# A minibinder against a HicB-like antitoxin

A methionine on one of the target's helices marked this site, with an aspartate nearby on the same helix and a pair of phenylalanines on the adjoining strands. The target was a HicB-like antitoxin domain-containing protein from Lentilactobacillus, and the binder was a three-helix design of 65 residues. All structures and binding changes here were a model's predictions, not observations.

Target sequence: MKSDIVIYPVVLVEDGSHYFVEAPDFPNGFTQGDNMIDAIKMAMDLIGNLLQDKTNYPKPSEIGTISLKANEQVVYVSVDLTEFRMQHPEVTKIAVEIPAYLDQLAREHELNLSQVTTSVLKTKFGC

Starting binder: QELSPEERAGFREALQRGSPEFRQRYRAEVKRLAAGEPEDPRAAMAEFFKEMRAEFLERRRENAQ

Here is the predicted structure of the unmutated complex.
């Protein structure tokens, strides 16, 4: 299994009794945590949700290019997208045509066509 | 309403994986803001969390009866 790890800077700001999170490399990439540790965990989850169904990822900003206000902090967060996709599978339905005798064989052998198709695609793309 | 340290961990877990309903609502809001052009996306996310905390506490109170 190939690990697909991304790293992005996020901006944290204390806002009352919570920490607000902005991921500057993502349009309106916001989330929140109840303390700094929670905010970092929510930032990792935010990025995972935004990239789960993507095949191309935005280039991470360099920390030095991020303008910070006095009450803002920046940290890098790391997300293992291979692990995230396994924990939060997102599926779509497609319609395909196959020869009728192959459909019959698959039924007789109790073959899961979704699993077979997924396995072949994973092999083809090295996932 | 303020969450205790234990409630904070439970709320985060519900949003990330522990409650299918809470998880789905959080994911939908994250994607809605990223795809749209809301007038104030930061405020929208803050309001979302305020509503979700209130609902989390309501369900926790009902389960404690």
């Amino acid at each position: 299994m190939k690990s697909d790890i991304v790293i992005y800077p996020v901006v944290l700001v204390e806002d009352g009794s919570h920490y607000f999170v902005e991921a500057p490399d993502f349009p309106n990439g916001f989330t929140q945590g109840d303390n700094m540790i929670d905010a970092i965990k929510m930032a990792m989850d935010l990025i995972g949700n935004l990239l789960q169904d993507k095949t191309n990822y935005p280039k991470p900003s360099e920390i030095g290019t991020i303008s910070l206000k006095a009450n803002e902090q920046v940290v890098y967060v790391s997300v293992d997208l291979t692990e995230f996709r396994m924990q939060h599978p997102e599926v779509t339905k497609i319609a395909v045509e196959i020869p009728a005798y192959l459909d019959q064989l698959a039924r007789e052998h109790e073959l899961n066509l979704s699993q077979v198709t997924t396995s072949v695609l994973k092999t083809k793309f090295g996932c | 309403q303020e969450l205790s340290p234990e409630e904070r961990a439970g709320f985060r877990e519900a949003l990330q994986r522990g409650s299918p309903e809470f998880r789905q609502r959080y994911r939908a809001e994250v994607k809605r803001l990223a795809a749209g052009e809301p007038e104030d996306p930061r405020a929208a996310m803050a309001e979302f969390f305020k509503e979700m905390r209130a609902e989390f506490l309501e369900r926790r109170r009902e389960n404690a009866q």

Each mutant was built on the reference, the best design up to that point, and compared with it. Mutations always refer to the binder.

## Helix 3 and the target's phenylalanines

There was reason to expect that R42K made binding stronger, and this mutant became the reference. The arginine had rested against the target's F20, while the lysine touched both F20 and F30. Lysine kept the positive charge with a slimmer tip, which may have let its hydrocarbon stem settle against both rings.

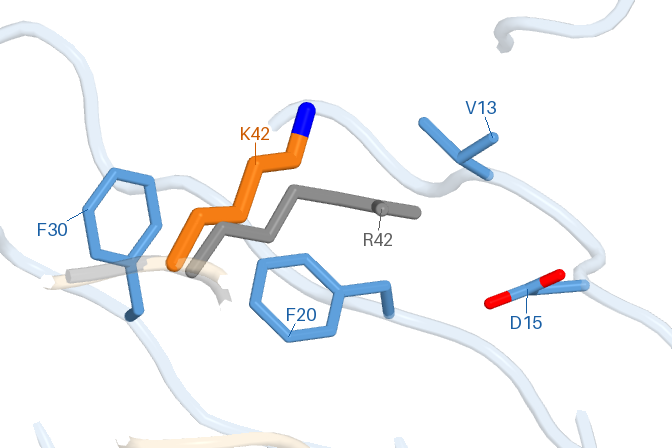
R42K beside target V13, D15, F20 and F30, with the old side chain gray, the new one orange and the target's residues blue. Only one of the repeated predictions is pictured each time, with dashes for its possible hydrogen bonds; the text goes by what most predictions agree on, which may be fewer bonds.

Honestly, the K42S mutant looked like a large step backward in predicted binding. Serine still touched the target's F20 and F30, so the contact partners alone did not explain the loss. A short, polar side chain probably covered much less of the rings than lysine had.

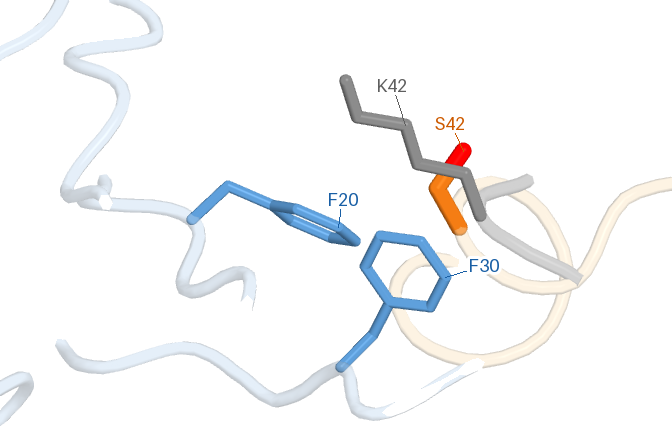
K42S with target F20 and F30.

## Helix 2 and its flanks

Checked in silico, R23A with L33R looked like a severe downgrade, and the model could not place the binder reliably. In the reference, R23 had formed a salt bridge with the target's D45 and hydrogen bonds to N49 and H88, while L33 had bonded through its backbone to the target's N28. This mutant alone could not show which mutation was responsible.

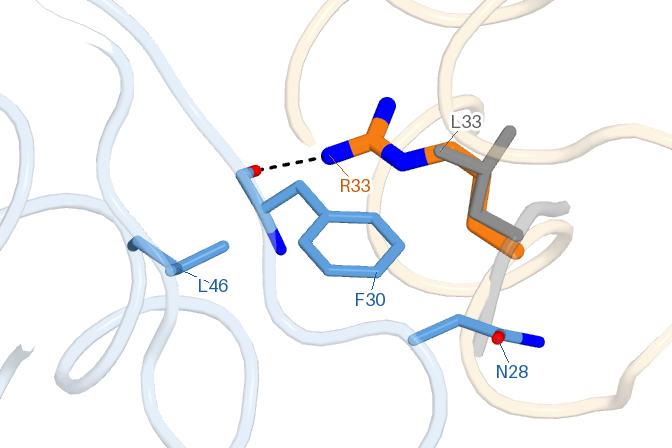
L33R with target N28, F30 and L46.

Variant R23G behaved in the model as a binder about equivalent to the reference, which stayed in place. Glycine gave up all the arginine's contacts with the target's D45, N49 and H88, and the binder's Q16 lost its hydrogen bond to the backbone of target K41. Those polar contacts were apparently worth little, perhaps because water could replace them. That cast suspicion on L33R in the previous mutant, without proving it.

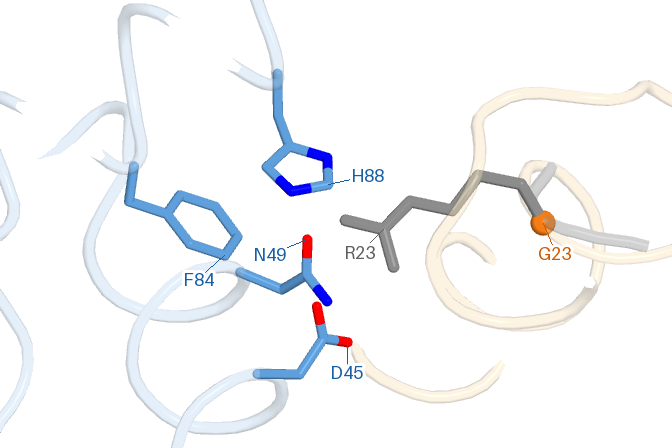
R23G with target D45, N49, F84 and H88.

## Helices 1 and 3 around the target's methionine and strands

Q16L was expected to strengthen binding, and it was carried forward alongside R42K. On helix 1, glutamine had lain against the target's M42 and D45 and hydrogen-bonded to the backbone of K41. Leucine kept the packing without that bond, suggesting that nonpolar cover for the methionine mattered more. Elsewhere, the binder's G36 gained a backbone bond to target N28, and its R12 lost touch with target M42.

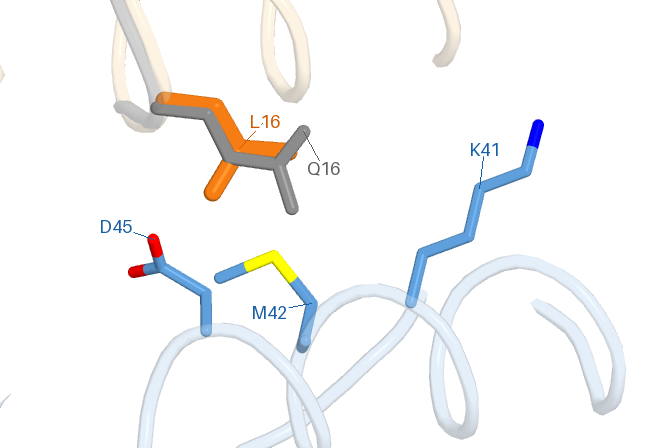
Q16L with target K41, M42 and D45.

The mutant combining L16I and K42R looked like a wash in the predictions and was not kept. Isoleucine met the target's M42 and D45 as leucine had, and arginine this time reached both F20 and F30. The binder's R12, L33 and M45 gained packing, while its G36 lost the bond to target N28. Lysine's earlier advantage may have depended on its surroundings, or the two mutations may have offset each other.

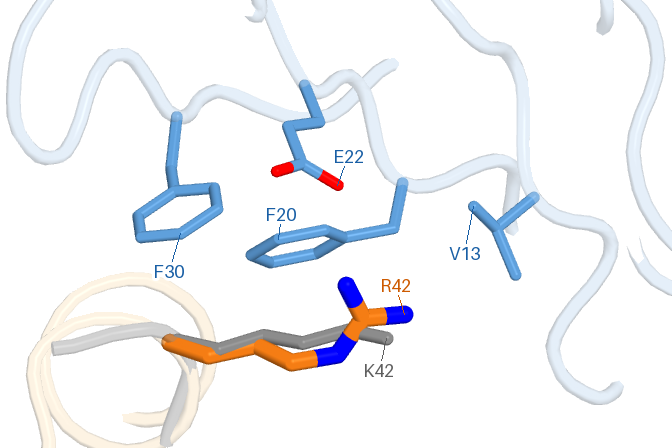
K42R with target V13, F20, E22 and F30.

In silico, M45Y looked like a major downgrade, with no dependable bound arrangement. The binder's methionine on helix 3 had lain against the target's F30. A flexible chain can adapt to such a surface, whereas tyrosine's rigid ring and hydroxyl may have found no room.

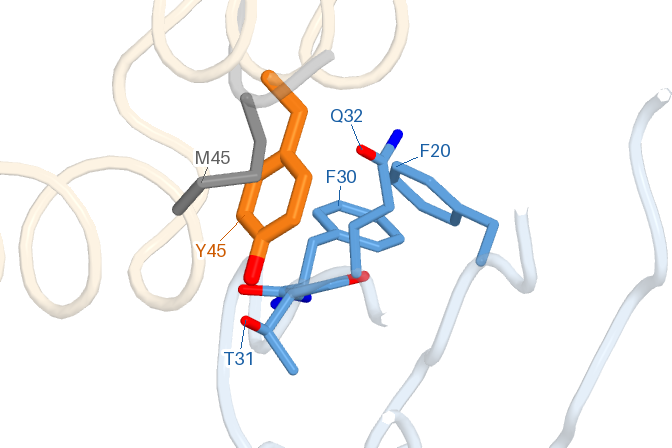
M45Y laid onto the earlier design's pose, with target F20, F30, T31 and Q32.

## The middle of helix 2 and the start of helix 1

Variant Y26F behaved as a badly compromised binder in the model. Phenylalanine still lay against the target's M42 but could not make tyrosine's hydrogen bond to T31. The binder's G36 also lost its bond to target N28, and its R23 gained packing against H88. Since the mutation removed only a hydroxyl, the bond to T31 was the likeliest explanation.

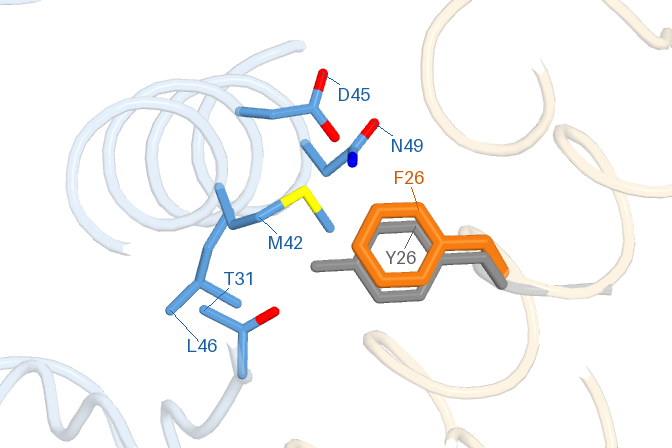
Y26F with target T31, M42, D45, L46 and N49.

There was reason to expect that R8K left binding neither stronger nor weaker, so the reference kept its arginine. Both side chains rested against the target's D34 from early in helix 1. Either long, positive residue seemed adequate beside that acidic loop residue.

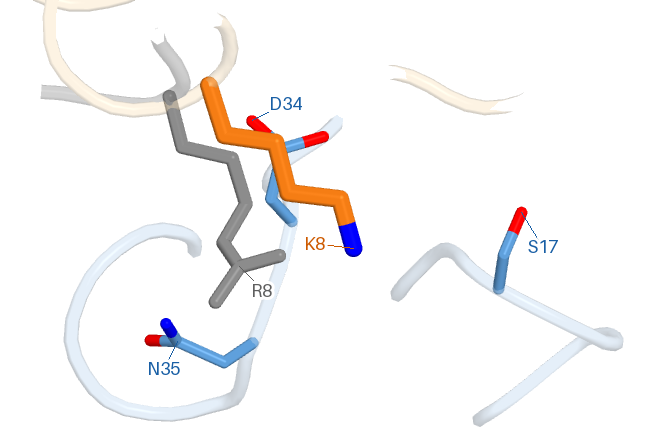
R8K with target S17, D34 and N35.

Frankly, the V30A mutant looked like a big step backward, and its predicted placement on the target was uncertain. Valine had nestled against the target's L46 and L50. Losing two methyl groups probably left a gap against this hydrophobic patch.

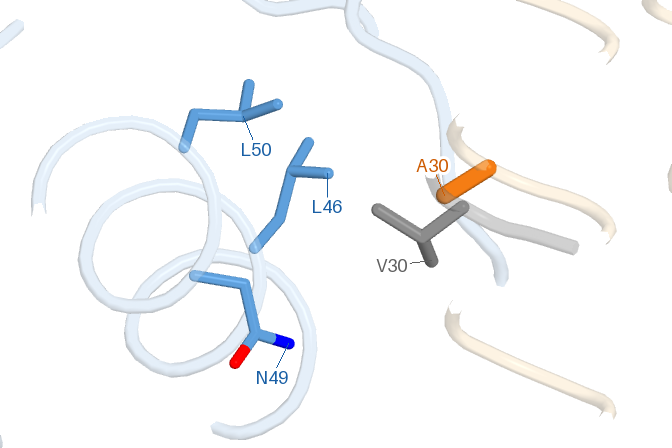
V30A with target L46, N49 and L50.

## Across the three helices and the loops

Checked computationally, L16N with P38Q looked like a downgrade. Asparagine abandoned leucine's packing on the target's M42 and D45, and a backbone hydrogen bond to H88 appeared instead. The loop proline had only grazed target N28, and glutamine made no lasting contact. The binder's R53 also lost its bonds to target H18 and D34, as did G36 to N28. Uncovering the methionine was a plausible cause, though a looser loop could have contributed.

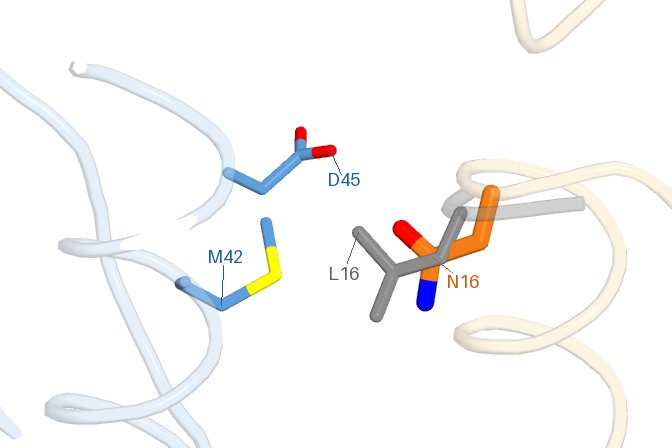
L16N with target M42 and D45.

The variant carrying R23N and M45I behaved much like the reference in the model and did not replace it. Asparagine kept none of the arginine's bonds to the target's D45, N49 and H88. Isoleucine touched target F20 as well as F30, and the binder's K42 gained a salt bridge with E22. This fitted a dispensable R23 and a position 45 that accepted aliphatic chains, although gains and losses could have cancelled.

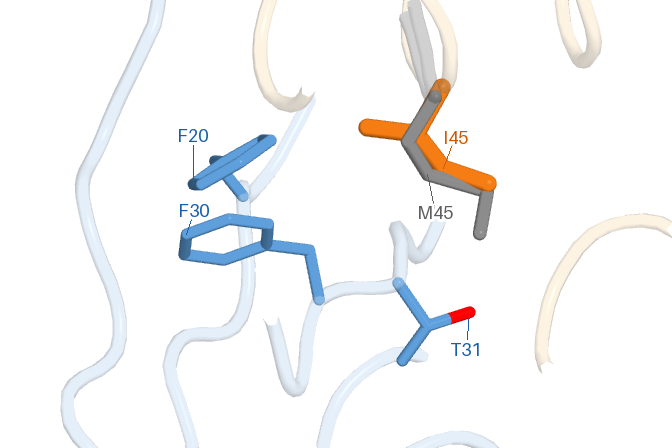
M45I with target F20, F30 and T31.

L16V was expected to leave binding about where it was, and leucine stayed. The shorter valine touched the target's D45 but no longer M42. The binder's R12 regained contact with that methionine, which may have made up the difference.

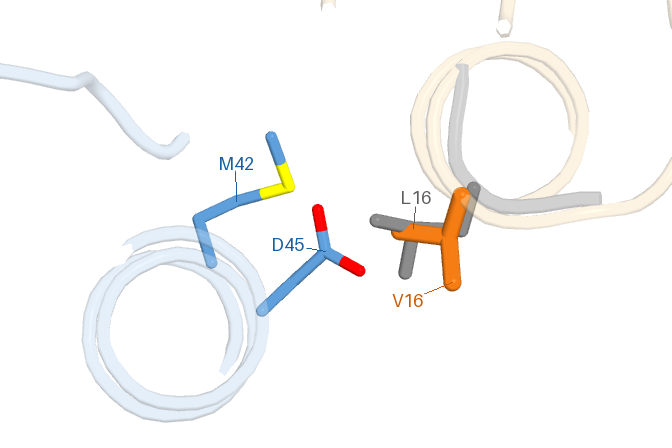
L16V with target M42 and D45.

The E2N and K42Y mutant looked like a steep step backward in predicted binding. Near the binder's N-terminus, both glutamate and asparagine merely brushed the target's S17. Tyrosine kept lysine's contact with target F20 but lost F30. That made K42Y the likelier cause, though it was not tested alone. Together with K42S, it suggested a need for a long, flexible, positive side chain.

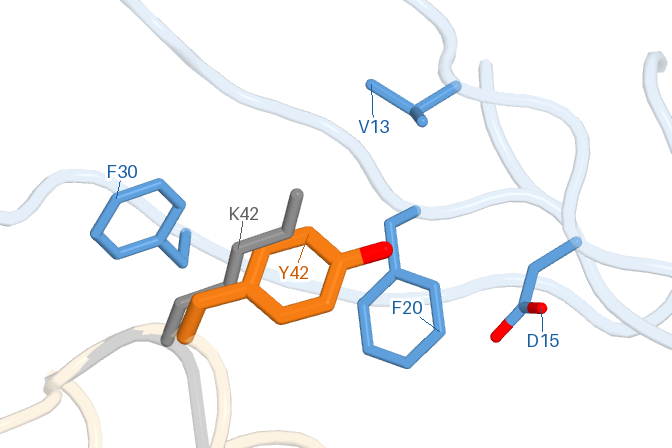
K42Y with target V13, D15, F20 and F30.

Checked in silico, R12L with A46K looked like an upgrade, and both mutations entered the reference. On helix 1, arginine had formed a salt bridge with the target's D38 but sat close to the like-charged K41. Leucine gave up both and lay against D38 and M42. On helix 3, lysine kept alanine's contact with target F20 and added a salt bridge with D15.

The binder's K42 also paired with target E22, its L33 and M45 gained packing on F30 and F20 respectively, and its G36 lost the bond to N28. Less repulsion, more nonpolar contact and new charge pairs could all have helped, and neither mutation could be credited alone.

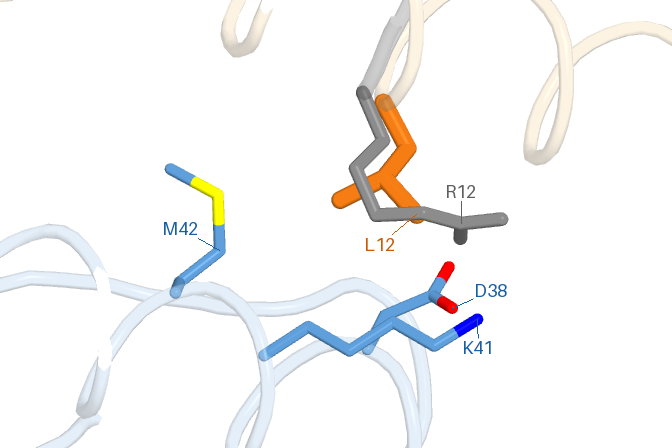
R12L with target D38, K41 and M42.

Variant L16D with L33M behaved as a severely compromised binder in the model. Aspartate lost leucine's contacts with the target's M42 and D45, plausibly repelled by the latter. Methionine kept the backbone bond to target N28 but lost the packing on F30. The binder's F22 and Y26 made new contacts with target M42, while its L12 lost that contact and its K42 lost the bridge to E22. Either mutation could have done the damage.

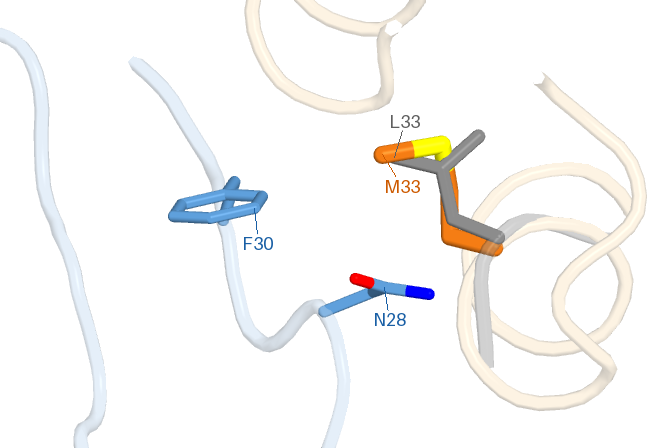
L33M with target N28 and F30.

## The final interface

The best design carried R12L, Q16L, R42K and A46K. It was predicted to bind far better than the starting design, with a confidently modelled interface.

Final binder: QELSPEERAGFLEALLRGSPEFRQRYRAEVKRLAAGEPEDPKAAMKEFFKEMRAEFLERRRENAQ

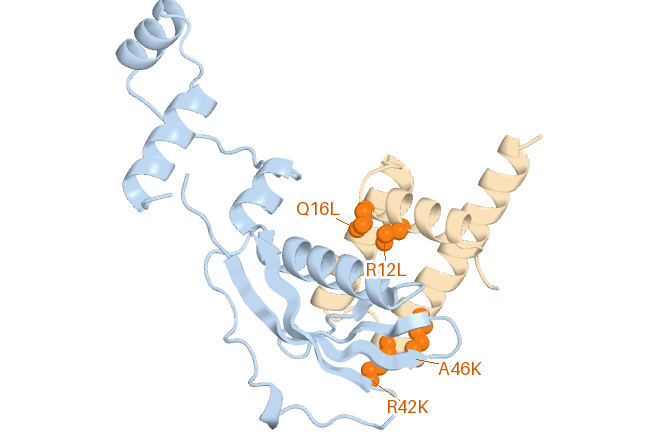
The whole final complex, with the target pale blue, the binder pale orange and the side chains that differ from the start shown as orange spheres.

## What the target wanted

The predictions favored nonpolar cover for the target's M42, supplied in part by binder leucines at 12, 15 and 16. Isoleucine and valine appeared acceptable at 16, whereas mutants with asparagine or aspartate there fared worse. On helix 2, the clearest requirements were tyrosine at 26, with its hydroxyl bonded to target T31, and valine's bulk at 30 against target L46 and L50. Leucine was the safest choice at 33, since both replacements came in poorly performing double mutants.

Over the target's F20 and F30, the model favored methionine or isoleucine at binder position 45 and lysines at 42 and 46, whose stems lay against the aromatic surface while their tips reached target E22 and D15. Binder R27, K31, F49 and R53 also contacted the target but were never varied. Position 8 accepted lysine, and R23 appeared dispensable despite its many bonds.

The predictions argued against shrinking binder positions 30 or 42, removing the hydroxyl at 26, or putting tyrosine at 45. With less certainty, they also disfavored tyrosine at 42, a negative charge beside the target's D45 and a positive one beside its K41.